The starting design is a nanobody that sits against a helix, the following loop and nearby strands of its target, an OmpR/PhoB-type domain-containing protein from Cellulomonas. CDR3 supplies most of the interface, while CDR1, CDR2 and part of the framework gather around the target's loop. All structures and outcomes here are computer predictions of binding, not measurements.

Target sequence: MTATTTDQRTLVVGDLELDEVSGEVTRAGDPIHLTPTERALLTYFMRNPRRVLSKRMILDRVWRDDRGGADGVVELYVSYLRRKIDRGRAPMLHTQRGIGYVLRPPL

Starting nanobody: QLQLQESGPGLVKPSETLSLTCTVSGGSISSSGVEYSWIRQPPGKGLEWIGHIDDSGSTNYNPSLKNRVTISVDTSKNQFSLKLSSVTAADTAVYYCARWDYSDPDGDSRGQGTLVTVSS

Modelled complex:
Amino acid sequence: MTATTTDQRTLVVGDLELDEVSGEVTRAGDPIHLTPTERALLTYFMRNPRRVLSKRMILDRVWRDDRGGADGVVELYVSYLRRKIDRGRAPMLHTQRGIGYVLRPPL
Amino acid sequence: QLQLQESGPGLVKPSETLSLTCTVSGGSISSSGVEYSWIRQPPGKGLEWIGHIDDSGSTNYNPSLKNRVTISVDTSKNQFSLKLSSVTAADTAVYYCARWDYSDPDGDSRGQGTLVTVSS
Repeated sequence: MTATTTDQRTLVVGDLELDEVSGEVTRAGDPIHLTPTERALLTYFMRNPRRVLSKRMILDRVWRDDRGGADGVVELYVSYLRRKIDRGRAPMLHTQRGIGYVLRPPL
Repeated sequence: QLQLQESGPGLVKPSETLSLTCTVSGGSISSSGVEYSWIRQPPGKGLEWIGHIDDSGSTNYNPSLKNRVTISVDTSKNQFSLKLSSVTAADTAVYYCARWDYSDPDGDSRGQGTLVTVSS
């Protein structure tokens, strides 16, 4: 980065932070380790906070090379994220039944 | 299909303990990888997380409730419960029980809610 006034690329929703340069993620200051696919999924949610993202939207954005047997992959990776960011904490990644998933600040 | 139903008194006097039970039907409360939660919505306000209990019996509570919260499970009755002590009018809300399934987020459930009024 050469002497610019542009903002550092840090996404923030509630107490969840993602540094797009380093790839580091924290929840309430605690480091969260994510695989590349998990980080891509979380980034998509964090760029669309409080907006329900449909399973189709998530699939198309994160798994662009859709391979016919992709049923359940979105649910699986949402479950991986929820275990890492929500388990033992106030929940942020919610299911909107019949529609998709939404990331909100902690209740 | 797994369902949750809240039950308990709809009216509680100030300084007393609010006590609610959530009955789980259509599935076992003893599933691994789940957390059972209580949440509430005061009139005209957003949802507030009260706390949860996981499949090992470990609990986590909202710090803002000043340790007035106890959540417990009775596996023989397929139920979990909330006790909120020393209530005030600020505790008037619709109370929901919920299930968070960390193996299948489409398996999450929430009850219909029950209004509890704390008379002032």

Residues are numbered sequentially along each chain, not by an antibody scheme. The target's Arg82 lies at the heart of the site, where the binder's Trp100, Tyr102 and Pro105 rest against it and Asp108 pairs with its charge. Each new design is compared with the reference, the best design so far.

What happens with Gly33 to Gln, Glu35 to Asp, Tyr102 to Phe and Asp106 to Arg? The design scores above the start and becomes the reference, carrying all four substitutions forward. In CDR1, Asp35 forms a salt bridge with the target's Arg87 in place of Glu35's hydrogen bond to the target's Gly88, while Gln33 only grazes the surface. In CDR3, Phe102 keeps the tyrosine's contacts and adds the target's Asp86.

Arg106 gives up a salt bridge to the target's Lys55 and a hydrogen bond to its Tyr101, but lies against its Glu75, where Asp106 had put like charges together. Better charge matching may help, though no substitution can be credited alone.

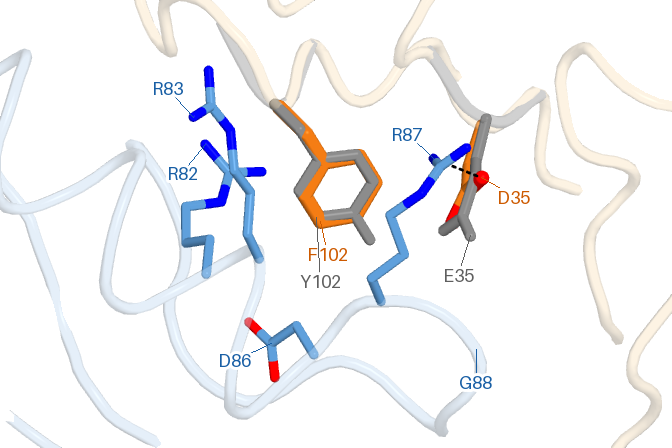
Tyr102 to Phe and Glu35 to Asp, with old side chains gray, new ones orange, and target residues including Arg82, Asp86 and Arg87 blue. Here and below, any dashes link polar atoms that lie close in one sampled model; only those that persist from model to model count as bonds in the text.

How does the binder fare with Pro105 to Glu and Arg106 to Phe? It scores far below the reference, with no reliable placement on the target. Pro105 had nestled against the target's Glu75, Val78 and Tyr101, with Arg106 also beside that glutamate. Adding an acid and removing a positive charge plausibly suits this patch poorly.

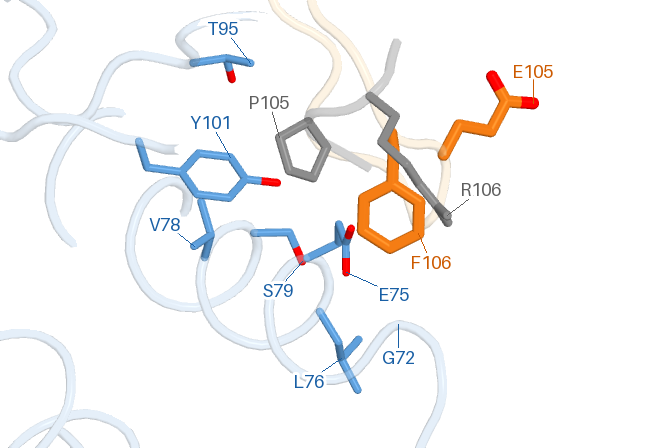
Pro105 to Glu and Arg106 to Phe, overlaid on the reference pose near target Glu75, Val78 and Tyr101.

What about Asp54 to Leu, Asp55 to Ile, Arg106 to Tyr and Asp108 to Asn? This set lands far below the reference, and its pose is uncertain. It removes four charges, including those pairing CDR2's Asp55 with the target's Arg87 and CDR3's Asp108 with the target's Arg82. Asparagine resembles aspartate in shape but cannot make a salt bridge, which may matter at position 108.

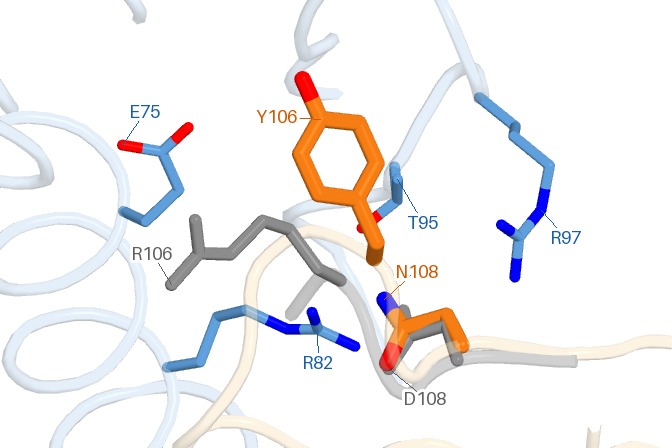
Asp108 to Asn and Arg106 to Tyr, overlaid on the reference pose near target Glu75, Arg82 and Thr95.

Where do His52 to Lys, Trp100 to Leu, Pro105 to Glu and Arg106 to Asn lead? The result scores far below the reference and cannot be placed with confidence. Trp100 had spread across the target's Arg82, Pro91, Leu93 and His94, a surface leucine probably covers less well. An acid also returns to the position facing the target's Glu75.

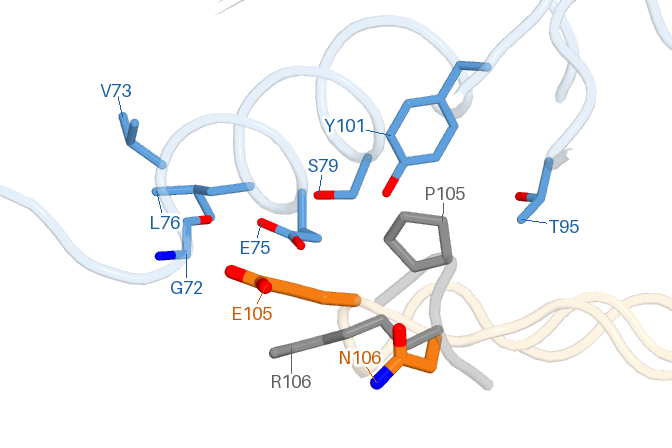
Pro105 to Glu and Arg106 to Asn, overlaid on the reference pose near target Glu75, Ser79 and Tyr101.

What comes of Asp54 to Ile, Asp101 to Gly, Ser103 to Ala and Asp104 to Arg? The score falls far below the reference, without a dependable pose. All four original residues only brush the target, so their contacts do not explain the drop. A change in loop shape is one possibility.

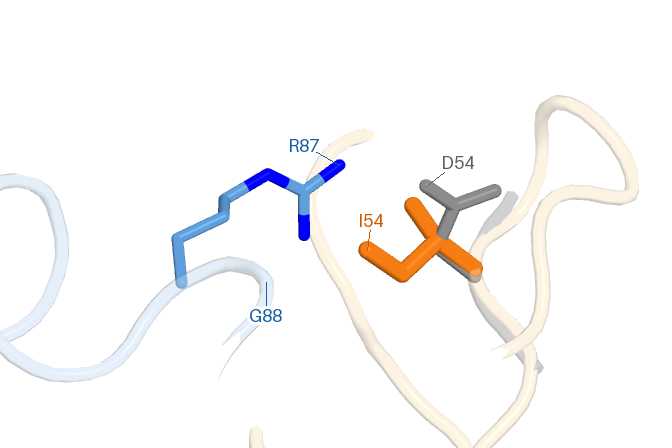
Asp54 to Ile, overlaid on the reference pose beside target Arg87 and Gly88.

How do Gln33 to Tyr and Pro105 to His work together? They score far below the reference, leaving the binder's position unresolved. Gln33 had made only glancing contact, whereas Pro105 sat directly against the target. Proline restricts the backbone, so a bulkier histidine with a freer backbone could disturb both the fit and the turn of CDR3.

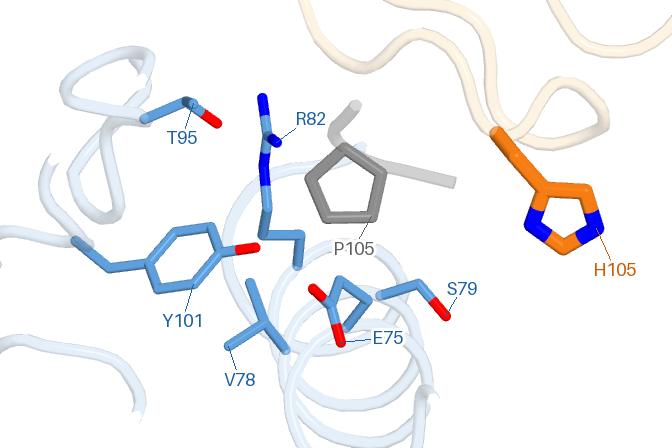
Pro105 to His, overlaid on the reference pose near target Glu75, Val78 and Tyr101.

And Asp55 to Tyr with Arg106 to Ser? This pair also scores far below the reference, and no trustworthy pose emerges. The original residues met the target's Arg87 and Glu75, respectively. Serine may be too short to reach the glutamate, or tyrosine may be awkward in CDR2; the two effects cannot be separated.

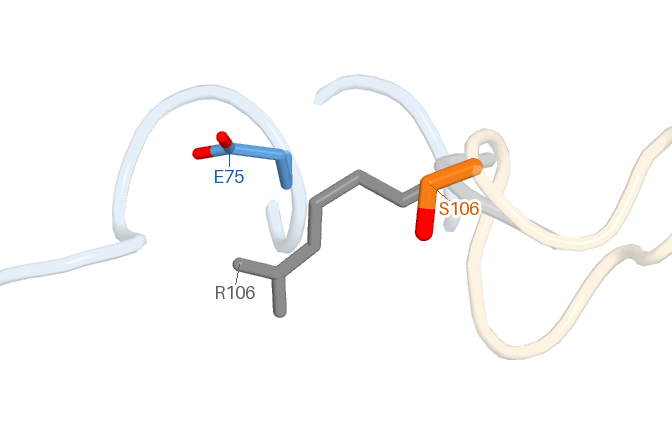
Arg106 to Ser beside target Glu75.

What follows from Asp54 to Gln and Pro105 to Arg? The design comes in far below the reference, with its docking uncertain. Asp54 had scarcely reached the target's Arg87. Arginine at 105 might seem a natural partner for the target's Glu75, but the result suggests that proline's compact shape counts for more than charge there.

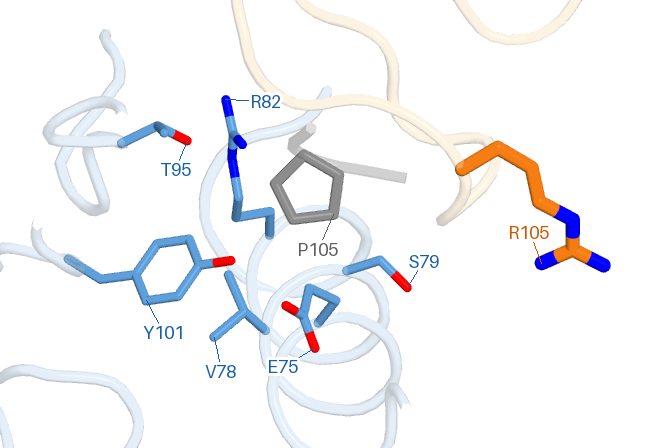
Pro105 to Arg, overlaid on the reference pose near target Glu75, Val78 and Arg82.

What is the effect of Asn60 to Thr and Trp100 to Glu? The design scores below the reference. In CDR2, Thr60 loses asparagine's hydrogen bond to the backbone of the target's Gly88. Glu100 gains a salt bridge with the target's Arg82, but lets go of its Leu93 and His94 and sits near its negatively charged Asp86. The lost contacts and repulsion probably outweigh the new charge pair.

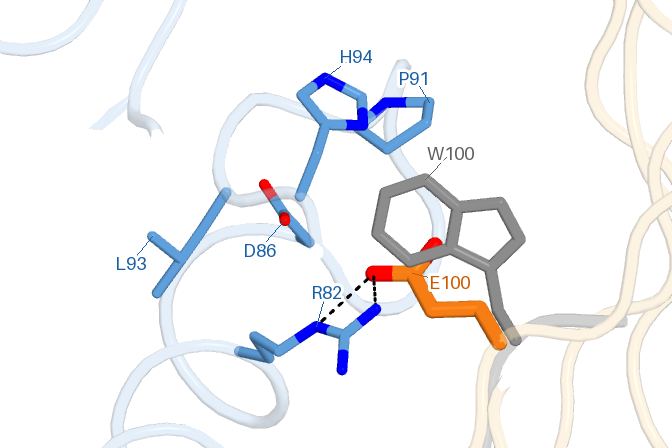
Trp100 to Glu among target Arg82, Asp86, Pro91, Leu93 and His94.

How about Phe102 to Gly and Asp108 to Glu? Together they score far below the reference and yield no convincing pose. Glycine removes the ring that lay across the target's Arg82, Arg83, Asp86 and Arg87. Glutamate keeps the charge at 108, but its extra length may misalign the bonds to the target's Arg82 and Thr95.

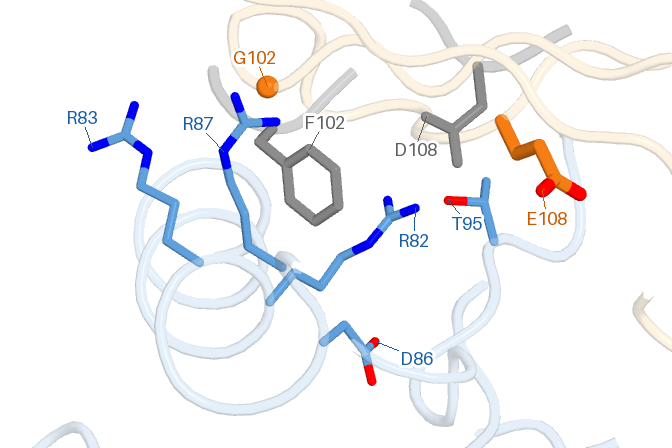
Phe102 to Gly and Asp108 to Glu, overlaid on the reference pose near target Arg82, Arg83 and Thr95.

What do Asp55 to Gln, Asn60 to Leu, Phe102 to Thr and Pro105 to Leu produce? A design that scores far below the reference, with its placement in doubt. Leucine's side chain cannot reproduce Asn60's hydrogen bond, and threonine offers the target's helix much less surface than phenylalanine. With the proline gone too, several causes are plausible.

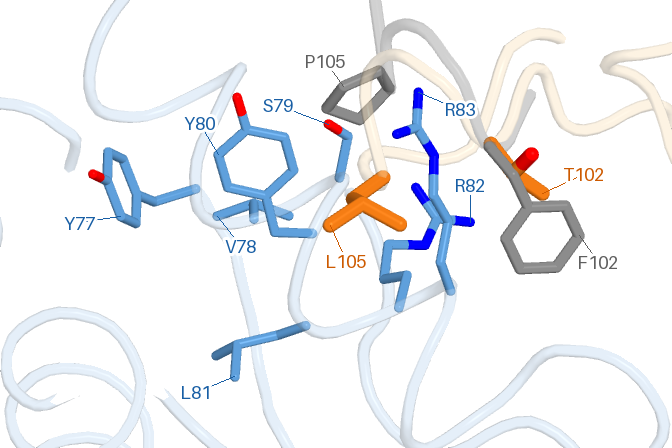
Pro105 to Leu and Phe102 to Thr, overlaid on the reference pose along target Tyr77 through Arg83.

What happens with Asp55 to Asn and Trp100 to Tyr? This design scores far above the reference and takes its place, so both substitutions carry forward. Tyr100 keeps tryptophan's packing against the target's Arg82, Pro91 and Leu93, though not its His94. It also hydrogen-bonds to the target's Arg82, Asp86 and Leu93 backbone. A ring tipped with a hydroxyl, which can both donate and accept hydrogen bonds, seems well suited to this partly polar site.

Asn55 has no lasting contact, and the target's Arg87 loses its salt bridges to binder positions 35 and 55 while gaining a hydrogen bond with Gln33. The binder's Asp101 backbone now bonds to the target's Arg82 as well. Tyrosine is the likelier source of the gain, but it is not tested alone.

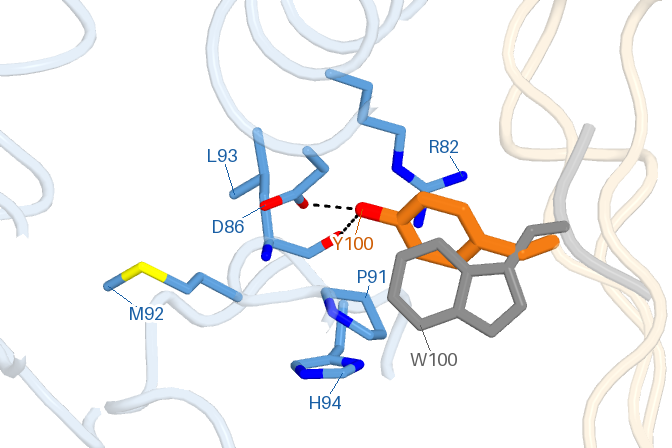
Trp100 to Tyr among target Arg82, Asp86, Pro91 and Leu93.

Where do Asn60 to Gly and Tyr100 to Gly leave the design? It scores far below the new reference and has no reliable pose. Without side chains, these positions can supply neither Asn60's bond to the target's Gly88 nor Tyr100's packing and polar network, which likely accounts for the fall.

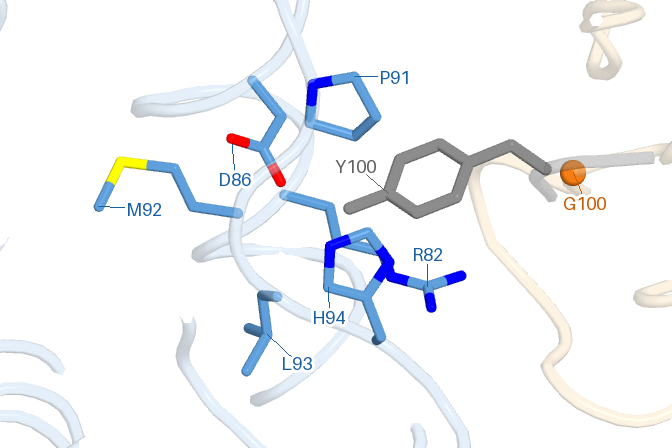
Tyr100 to Gly, overlaid on the reference pose near target Arg82, Asp86 and Leu93.

How does CDR3 take Phe102 to Asp, Pro105 to Gln, Arg106 to Ala and Asp108 to Tyr? The score is far below the reference, and the binder is modelled in a different pose. Asp102 pairs with the target's Arg39, Tyr108 leans on the target's Trp63, and the other two new residues make little or no contact. These interactions apparently cannot replace the grip around the target's Arg82.

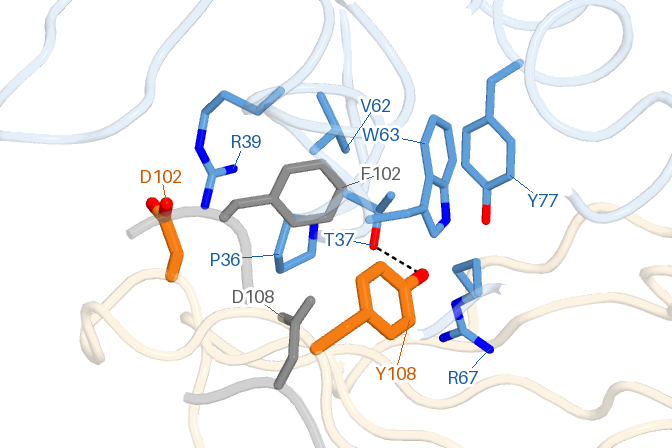
Asp108 to Tyr and Phe102 to Asp near target Arg39 and Trp63, with the old binder overlaid on the new pose.

What about Arg106 to Gln with Asp108 to Ile? The pair scores far below the reference, with no clear docking position. Isoleucine can make neither Asp108's salt bridge to the target's Arg82 nor its hydrogen bond to the target's Thr95. Glutamine also removes the positive charge beside the target's Glu75, and either loss could contribute.

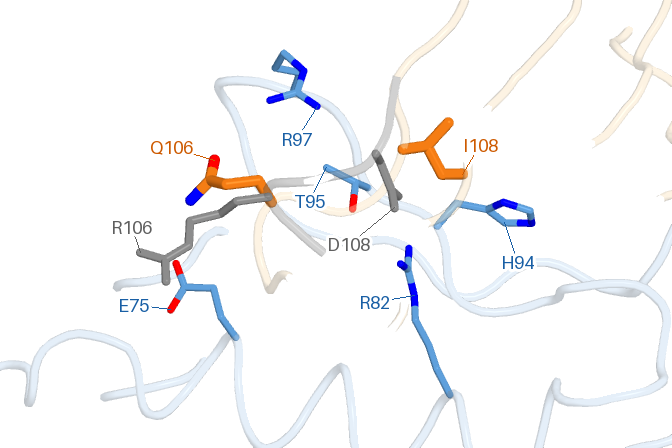
Asp108 to Ile and Arg106 to Gln, overlaid on the reference pose near target Glu75, Arg82 and Thr95.

How do His52 to Leu and Pro105 to Leu fare? They score far below the reference. In CDR2, Leu52 makes fuller contact than histidine did, resting on the target's Gly88 and Arg89. Leu105, however, only skims the helix, losing proline's fit against the target's Val78 and Tyr101. Despite some contacts gained elsewhere, Gln33 and Tyr100 lose their hydrogen bonds to the target's Arg87 and Arg82, respectively, suggesting that the disturbance spreads across the interface.

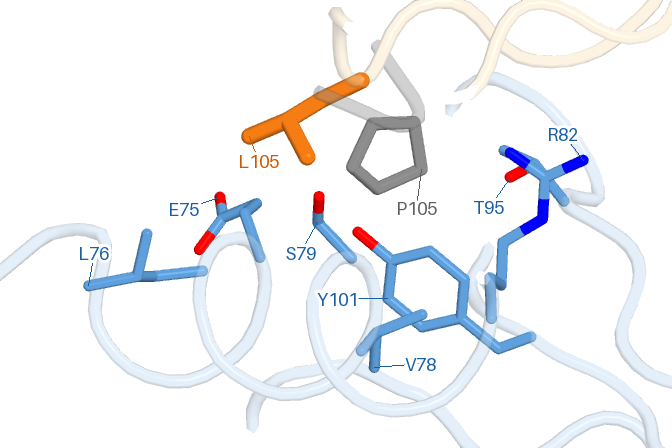
Pro105 to Leu near target Glu75, Leu76, Val78, Ser79 and Tyr101.

The best design overall combines Gly33 to Gln, Glu35 to Asp, Asp55 to Asn, Trp100 to Tyr, Tyr102 to Phe and Asp106 to Arg. It scores far above the start, and its interface is predicted with confidence.

Final nanobody: QLQLQESGPGLVKPSETLSLTCTVSGGSISSSQVDYSWIRQPPGKGLEWIGHIDNSGSTNYNPSLKNRVTISVDTSKNQFSLKLSSVTAADTAVYYCARYDFSDPRGDSRGQGTLVTVSS

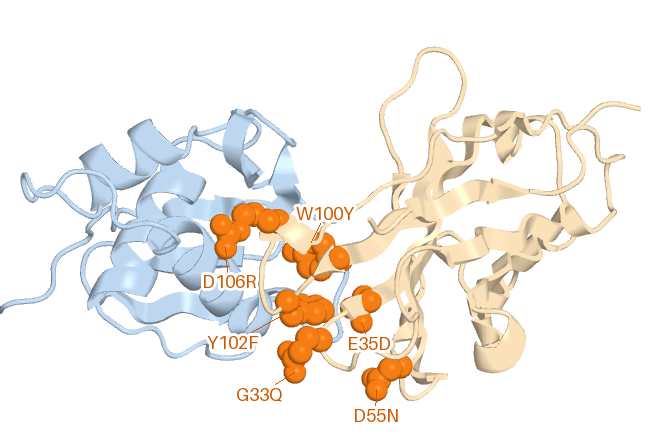
The whole final complex, with the target pale blue, the binder pale orange and side chains that differ from the start as orange spheres.

For this target, the predictions favor a CDR3 built around the target's Arg82: tyrosine at binder position 100 for both packing and hydrogen bonds, an aromatic ring at 102 along the helix, and a short acid at 108 for the salt bridge. Beside the target's Glu75, they favor compact proline at 105 and arginine at 106. The binder's Gln33 and Asn60 add hydrogen bonds to the target's loop, and framework Trp49 adds nonpolar packing, while salt bridges to the target's Arg87 appear dispensable.

Because every design changes several residues at once, these preferences are inferences. They argue against small or acidic residues at binder positions 100 and 102, against replacing Pro105, and against lengthening or neutralizing Asp108. Although the site is rich in arginine, adding acids is not enough: the predictions favor charges placed beside a suitable partner, with the aromatic packing and loop shape kept intact.